Substitutions in a minibinder against a histidine kinase

The target is a histidine kinase from Hyphomicrobiales, possibly a single domain of it: MMGMALKQDVAMACKAAGMDKPVDLVHLARQTMGDRDLEREVLGLFLSHCDAYLDEFKNAPDALCRKEAAHRIKGAARSLGAWELAELAELAEAPNYSDFKLLETAAYRVSAYIRDLTA

The starting binder is: VLDLFKDWMDLNEEDEKVFKEFIDKVKNNEELKEENFDKIFKVYEGKDPPGGKIIAILIRKLYRTKKIDKKLYDKVMKKLEKLIKKKNQ

Here is the predicted structure of the unmutated complex.
Amino acid sequence: MMGMALKQDVAMACKAAGMDKPVDLVHLARQTMGDRDLEREVLGLFLSHCDAYLDEFKNAPDALCRKEAAHRIKGAARSLGAWELAELAELAEAPNYSDFKLLETAAYRVSAYIRDLTA
Amino acid sequence: VLDLFKDWMDLNEEDEKVFKEFIDKVKNNEELKEENFDKIFKVYEGKDPPGGKIIAILIRKLYRTKKIDKKLYDKVMKKLEKLIKKKNQ
């Protein structure tokens, strides 16, 4: 009983700090100067390129192509304030990165969040 | 805004100054001329195609907020679209 309540308190604290959110909307608002039309376009730019970048990463013929795809994912993620995805994409730039499914899942989580925001 | 260009393009220190100069003109409500856009287009020629979409978003915002007229908008957007098409070979 006590341990369950404590775990919930830690989870709520992480959520309150914004660690569970896939997109930092405050950051996005800062980058777009509060322009809602510009926010919508930047979010749309991510949606329009996310699948292509993930395909480039998954199907990369060598480590250089993989690094370049990961770098593009990182840039796109940073523009939205998708910090978790950006960190995973930075790790994925390394030639020994082995967990592309984690990267894919994080990217789809961002995409799903955006679709819910704009639906 | 400058960070959006950095995030979608790989700007070196010199290129950053070109974009910063442009953004500062926008912030200060200075008159924008075709040559101001030509400078950032020259930087974009050496960069990845998605960066051009960020520039296009900026140009559309400038037009929607009446910072540039339709004549200038049409001219610079046509130049940018040509550059984007050239890179998508």

All structures and binding effects described here are computed, and none has been measured.

What happens when the binder changes from L to A at position 4? L4, in its first helix, rests against the target's Q31, V42 and S79. Predicted binding is greatly reduced relative to the start, which remains the running best. The mutant has no reliable pose, and alanine is probably too short to fill the space leucine occupies.

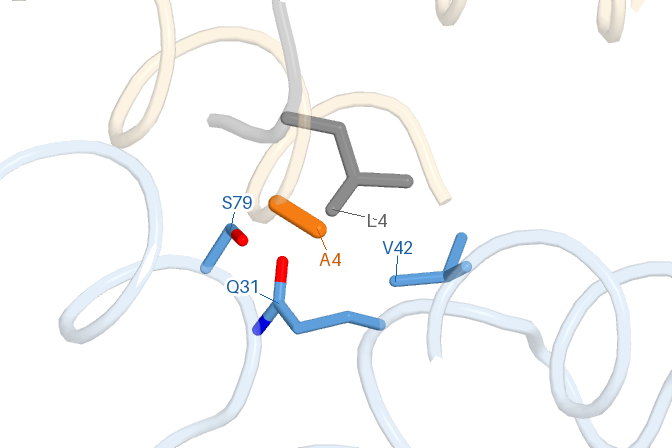
L to A at position 4 near target Q31, V42 and S79, with the old side chain gray, the new one orange and target residues blue. The close-ups each come from a single predicted structure, whose polar contacts are dashed; the description keeps to bonds found in a majority of the models.

How does K to Y at position 53 fare alongside K to R at position 61? In the binder's fourth helix, K53 touches target L45 and H49, while K61 touches target M33 and forms a salt bridge with D35. This mutant is a poorer predicted binder. Its placement is uncertain, and neither substitution can be blamed alone.

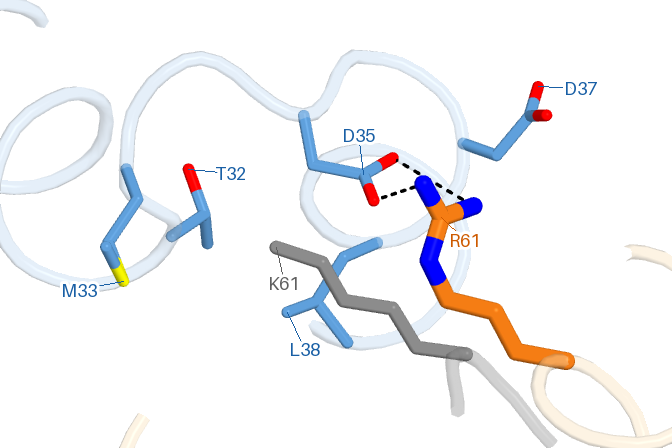
K to R at position 61, near target M33, D35 and L38.

What does W to V at position 8 do? The binder's W8, in the first helix, lies against target L45, Y53, A76 and S79 and hydrogen bonds to S79. The modelled interface deteriorates sharply. No dependable pose emerges, plausibly because valine offers neither the broad indole surface nor its hydrogen bond donor.

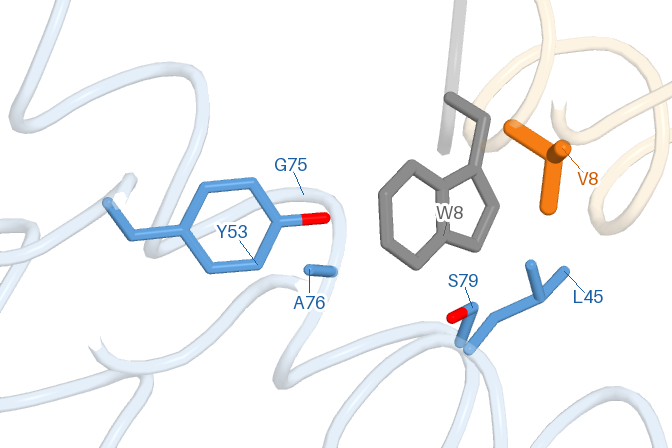
W to V at position 8, near target L45, Y53, A76 and S79.

And W to F at position 8? This replaces the same tryptophan, beside target L45, Y53, A76 and S79, with another aromatic residue. The predicted effect is strongly negative. The binder cannot be placed with confidence, suggesting that an aromatic ring alone does not reproduce tryptophan's fit.

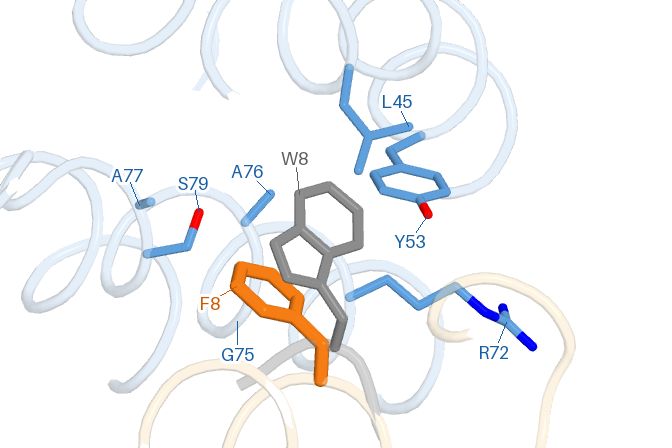
W to F at position 8, laid onto the earlier pose near target L45, Y53 and S79.

What follows from P to E at position 50? The binder's P50 sits in the fourth helix against target H49. The mutant is a much poorer predicted binder. There are no trustworthy new contacts to examine, but a flexible, charged side chain may be a poor substitute for proline's compact ring and backbone restraint.

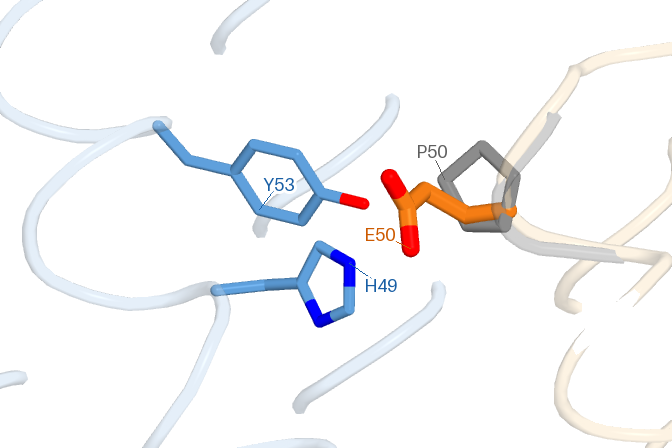
P to E at position 50, laid onto the earlier pose near target H49 and Y53.

What if V to H at position 1 accompanies W to F at position 8? The binder's terminal V1 touches target M33 and shares a backbone hydrogen bond with Q31, while W8 covers the target patch around L45 and A76. Predicted binding is greatly reduced, and the pose is unresolved. The phenylalanine caused a large loss by itself, so histidine's part is unclear.

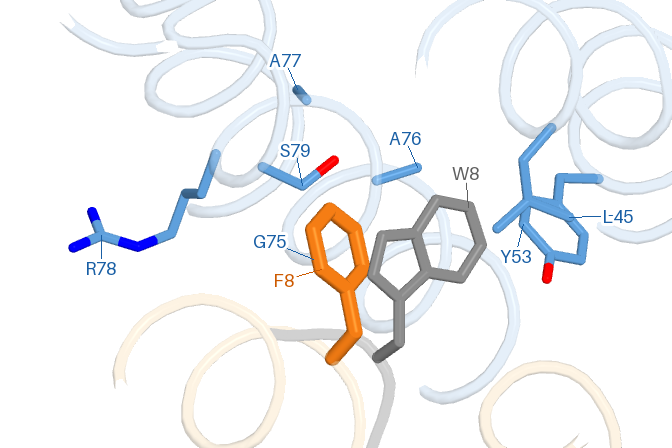
W to F at position 8, laid onto the earlier pose near target Y53, A76 and S79.

How does L to A at position 4 combine with K to R at position 61? The leucine meets target Q31, V42 and S79, and the lysine meets target M33 and D35. The modelled interface deteriorates severely, leaving no convincing pose. The alanine could account for this, given its effect alone, so little can be inferred about arginine.

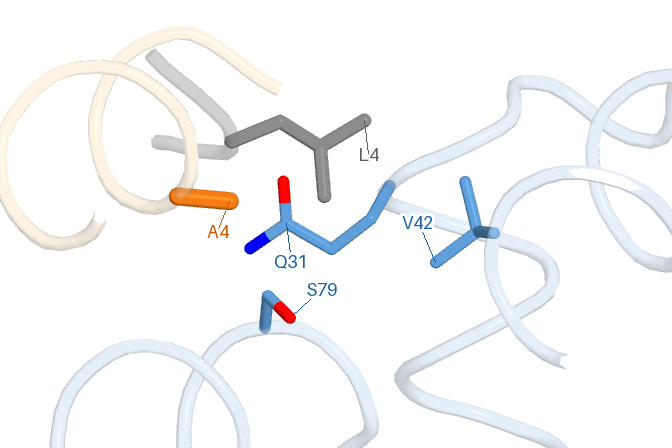
L to A at position 4, near target Q31, V42 and S79.

What is the effect of R to Y at position 60? The binder's R60, in the fourth helix, forms a salt bridge with target E41. The predicted effect is negative. Where the tyrosine would lie is uncertain, but losing the positive charge opposite E41 is a likely cause.

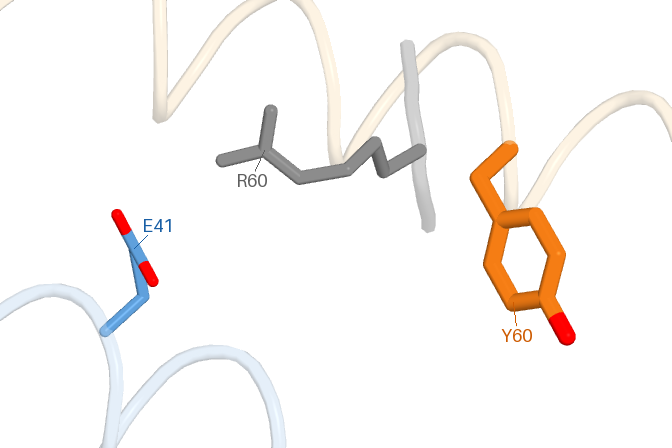
R to Y at position 60, near target E41.

What about F to Y at position 5? The binder's F5 belongs to the first helix and has no consistent contact with the target. Predicted binding is reduced, with no reliable pose. Contacts do not explain this, although the added hydroxyl might disturb the binder's own packing.

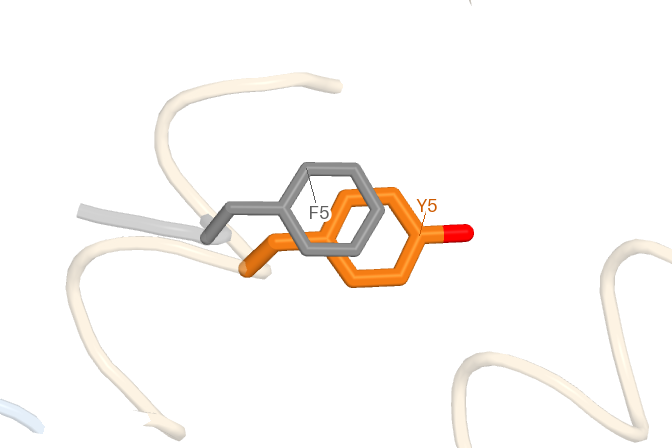
F to Y at position 5, with no target residue close enough to draw.

How does the binder respond to L to Q at position 4? The leucine adjoins target Q31, V42 and S79, and glutamine is similar in size but polar. The result is a far poorer predicted binder whose position is unsettled. Together with the alanine mutant, this suggests that the site needs both bulk and nonpolar character.

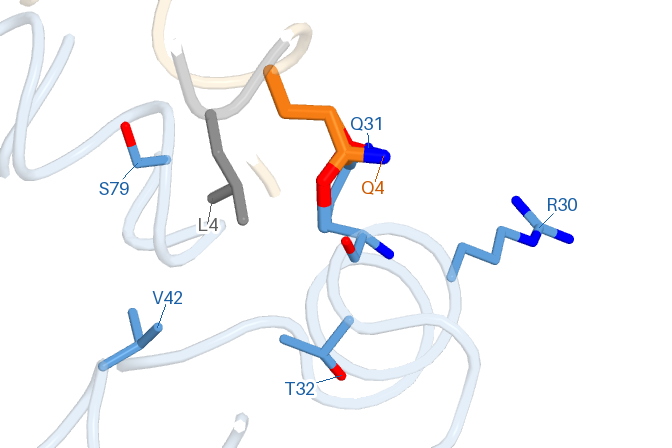
L to Q at position 4, near target Q31, V42 and S79.

What comes of W to I at position 8? A branched aliphatic side chain replaces the rings that touch target L45, Y53, A76 and S79. The predicted effect is negative, though less so than with valine or phenylalanine. Without a dependable pose that difference is unexplained, but all these replacements lack the indole's shape and hydrogen bonding.

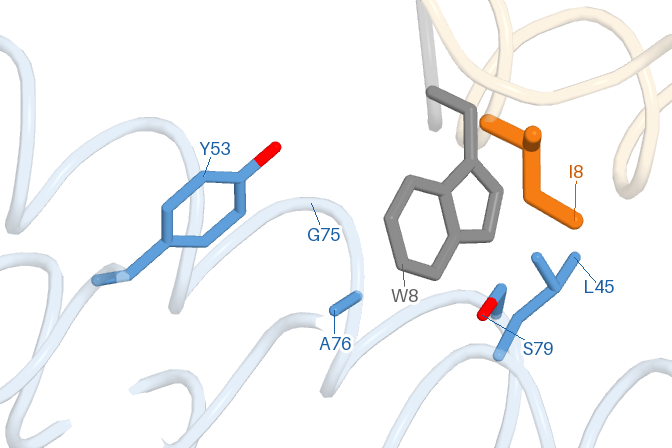
W to I at position 8, near target L45, Y53, A76 and S79.

What happens with V to M at position 1 and K to F at position 61? Both old residues touch target M33; the valine also bonds to the backbone of target Q31, and the lysine pairs with target D35. Predicted binding is greatly improved, and this mutant becomes the running best.

The binder's M1 keeps valine's contacts and adds a backbone hydrogen bond to target Q31. Its F61 gives up the salt bridge but lies against target M33, D35 and now L38. Elsewhere, binder D3 and L4 gain backbone hydrogen bonds to target Q31 and S79 respectively. Binder D7 and W8 lose their earlier hydrogen bonds to S79, and W8 now hydrogen bonds to target Y53 instead of packing against it. A ring may suit the nonpolar M33 and L38 better than lysine does, but the credit belongs to the pair of substitutions.

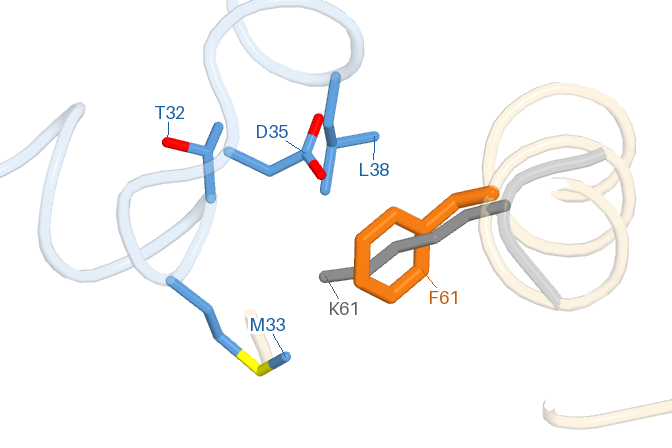
K to F at position 61, near target M33, D35 and L38.

What do M to N at position 1 and D to E at position 48 do together? The binder's M1 engages target Q31 and M33, and its loop residue D48 forms a salt bridge with target R72. The modelled interface deteriorates relative to the running best. N1 touches Q31 without the hydrogen bonds or the M33 contact, E48 only grazes R72, and contacts along the first helix shift. Either loss could be responsible.

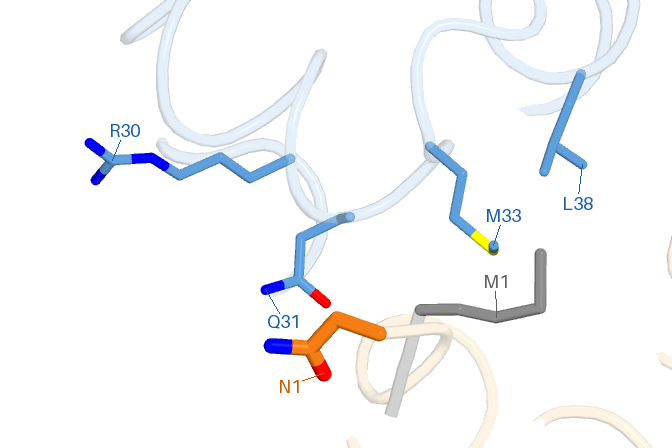
M to N at position 1, near target R30, Q31 and M33.

How does W to F at position 8 fare with D to S at position 69? The binder's W8 now touches target L45, F46, A76 and S79 and hydrogen bonds to Y53, while its loop residue D69 has no lasting target contact. Predicted binding is reduced. F8 retains packing with L45, A76 and S79 but loses F46 and the hydrogen bonding, and S69 stays off the interface. The smaller ring is the likelier cause, though this mutant does not isolate it.

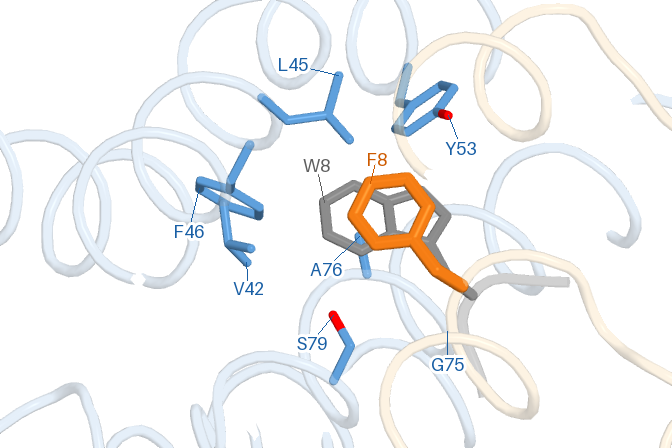
W to F at position 8, near target L45, F46, Y53 and S79.

What if D to N at position 7 joins K to E at position 53? The binder's D7, in the first helix, rests on target G75, R78 and S79, and its K53 on target L45 and H49. The predicted effect is positive, and both substitutions enter the running best. The new residues keep those neighbours, E53 adds a hydrogen bond to target H49, and binder W8 reaches target L80. Glutamate may be a better partner for histidine, but its contribution cannot be separated from asparagine's.

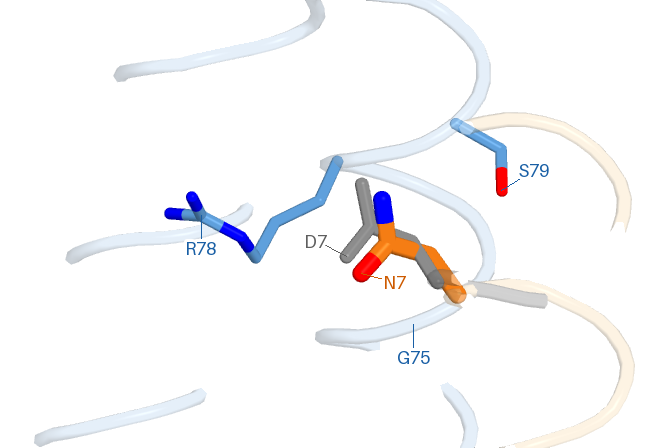
D to N at position 7, near target G75, R78 and S79.

What does I to L at position 40 bring? The binder's I40 lies in the third helix, without a regular target contact. Predicted binding is essentially unchanged, so the running best keeps isoleucine. Leucine does not engage the target either, as expected for a conservative exchange outside the interface.

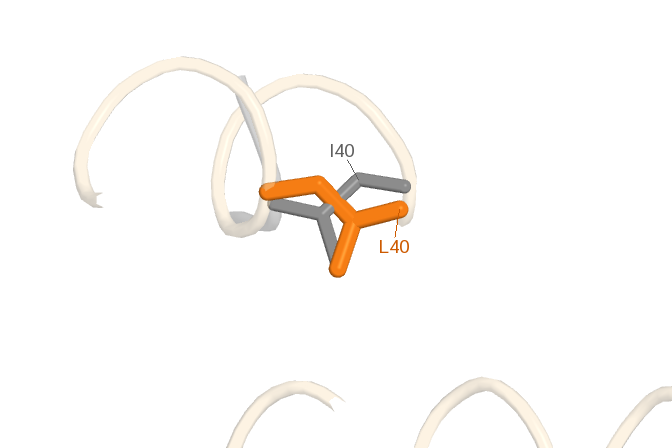
I to L at position 40, with no target residue close enough to draw.

And I to L at position 54? The binder's I54, in the fourth helix, leans on target L45. This mutant is a better predicted binder and becomes the running best. L54 touches the same residue, so the contacts alone do not explain the gain; leucine's different branching may fit more comfortably or favor the helix.

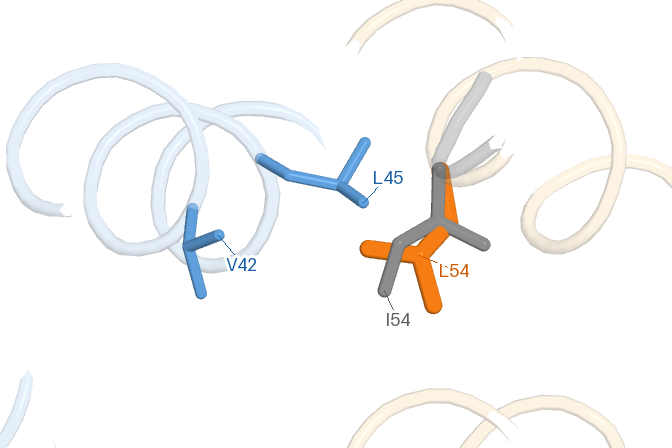
I to L at position 54, near target V42 and L45.

What follows from I to A at position 57? The binder's I57, also in the fourth helix, touches target E41, V42 and L45. Predicted binding is about the same, and the running best retains isoleucine. A57 reaches only E41, which suggests that the lost nonpolar contacts contribute little from this position.

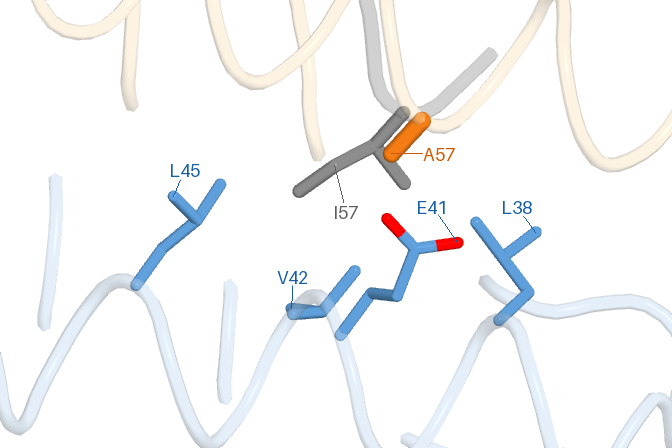
I to A at position 57, near target L38, E41, V42 and L45.

The best design overall, a far better predicted binder than the start, carries the new residues M1, N7, E53, L54 and F61: MLDLFKNWMDLNEEDEKVFKEFIDKVKNNEELKEENFDKIFKVYEGKDPPGGELIAILIRFLYRTKKIDKKLYDKVMKKLEKLIKKKNQ

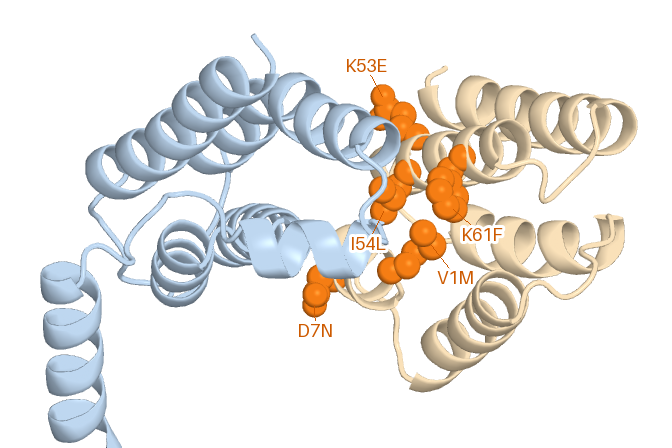
The final complex, with the target pale blue, the binder pale orange and side chains that differ from the start as orange spheres.

The predictions favor a binder that meets this target with its first and fourth helices. In the first, they favor a bulky nonpolar leucine at position 4 against target V42, and tryptophan at position 8, spanning target L45, F46, A76 and L80 while hydrogen bonding to Y53. In the fourth, they favor proline at position 50 beside target H49, leucine at 54 against target L45, and a positively charged arginine at 60 facing target E41.

Other preferences rest on paired substitutions. Methionine at position 1 with phenylalanine at 61 covers the target's M33 and L38 region, with backbone hydrogen bonds holding Q31. Asparagine at 7 with glutamate at 53 places polar side chains by target S79 and H49. Aspartate at 48, opposite target R72, is probably worth keeping too.

The predictions argue against a small or polar residue at position 4, smaller substitutes for tryptophan at 8, glutamate at 50, and tyrosine at 5 or 60. They leave room for leucine at 40 and alanine at 57, even though position 57 touches the target.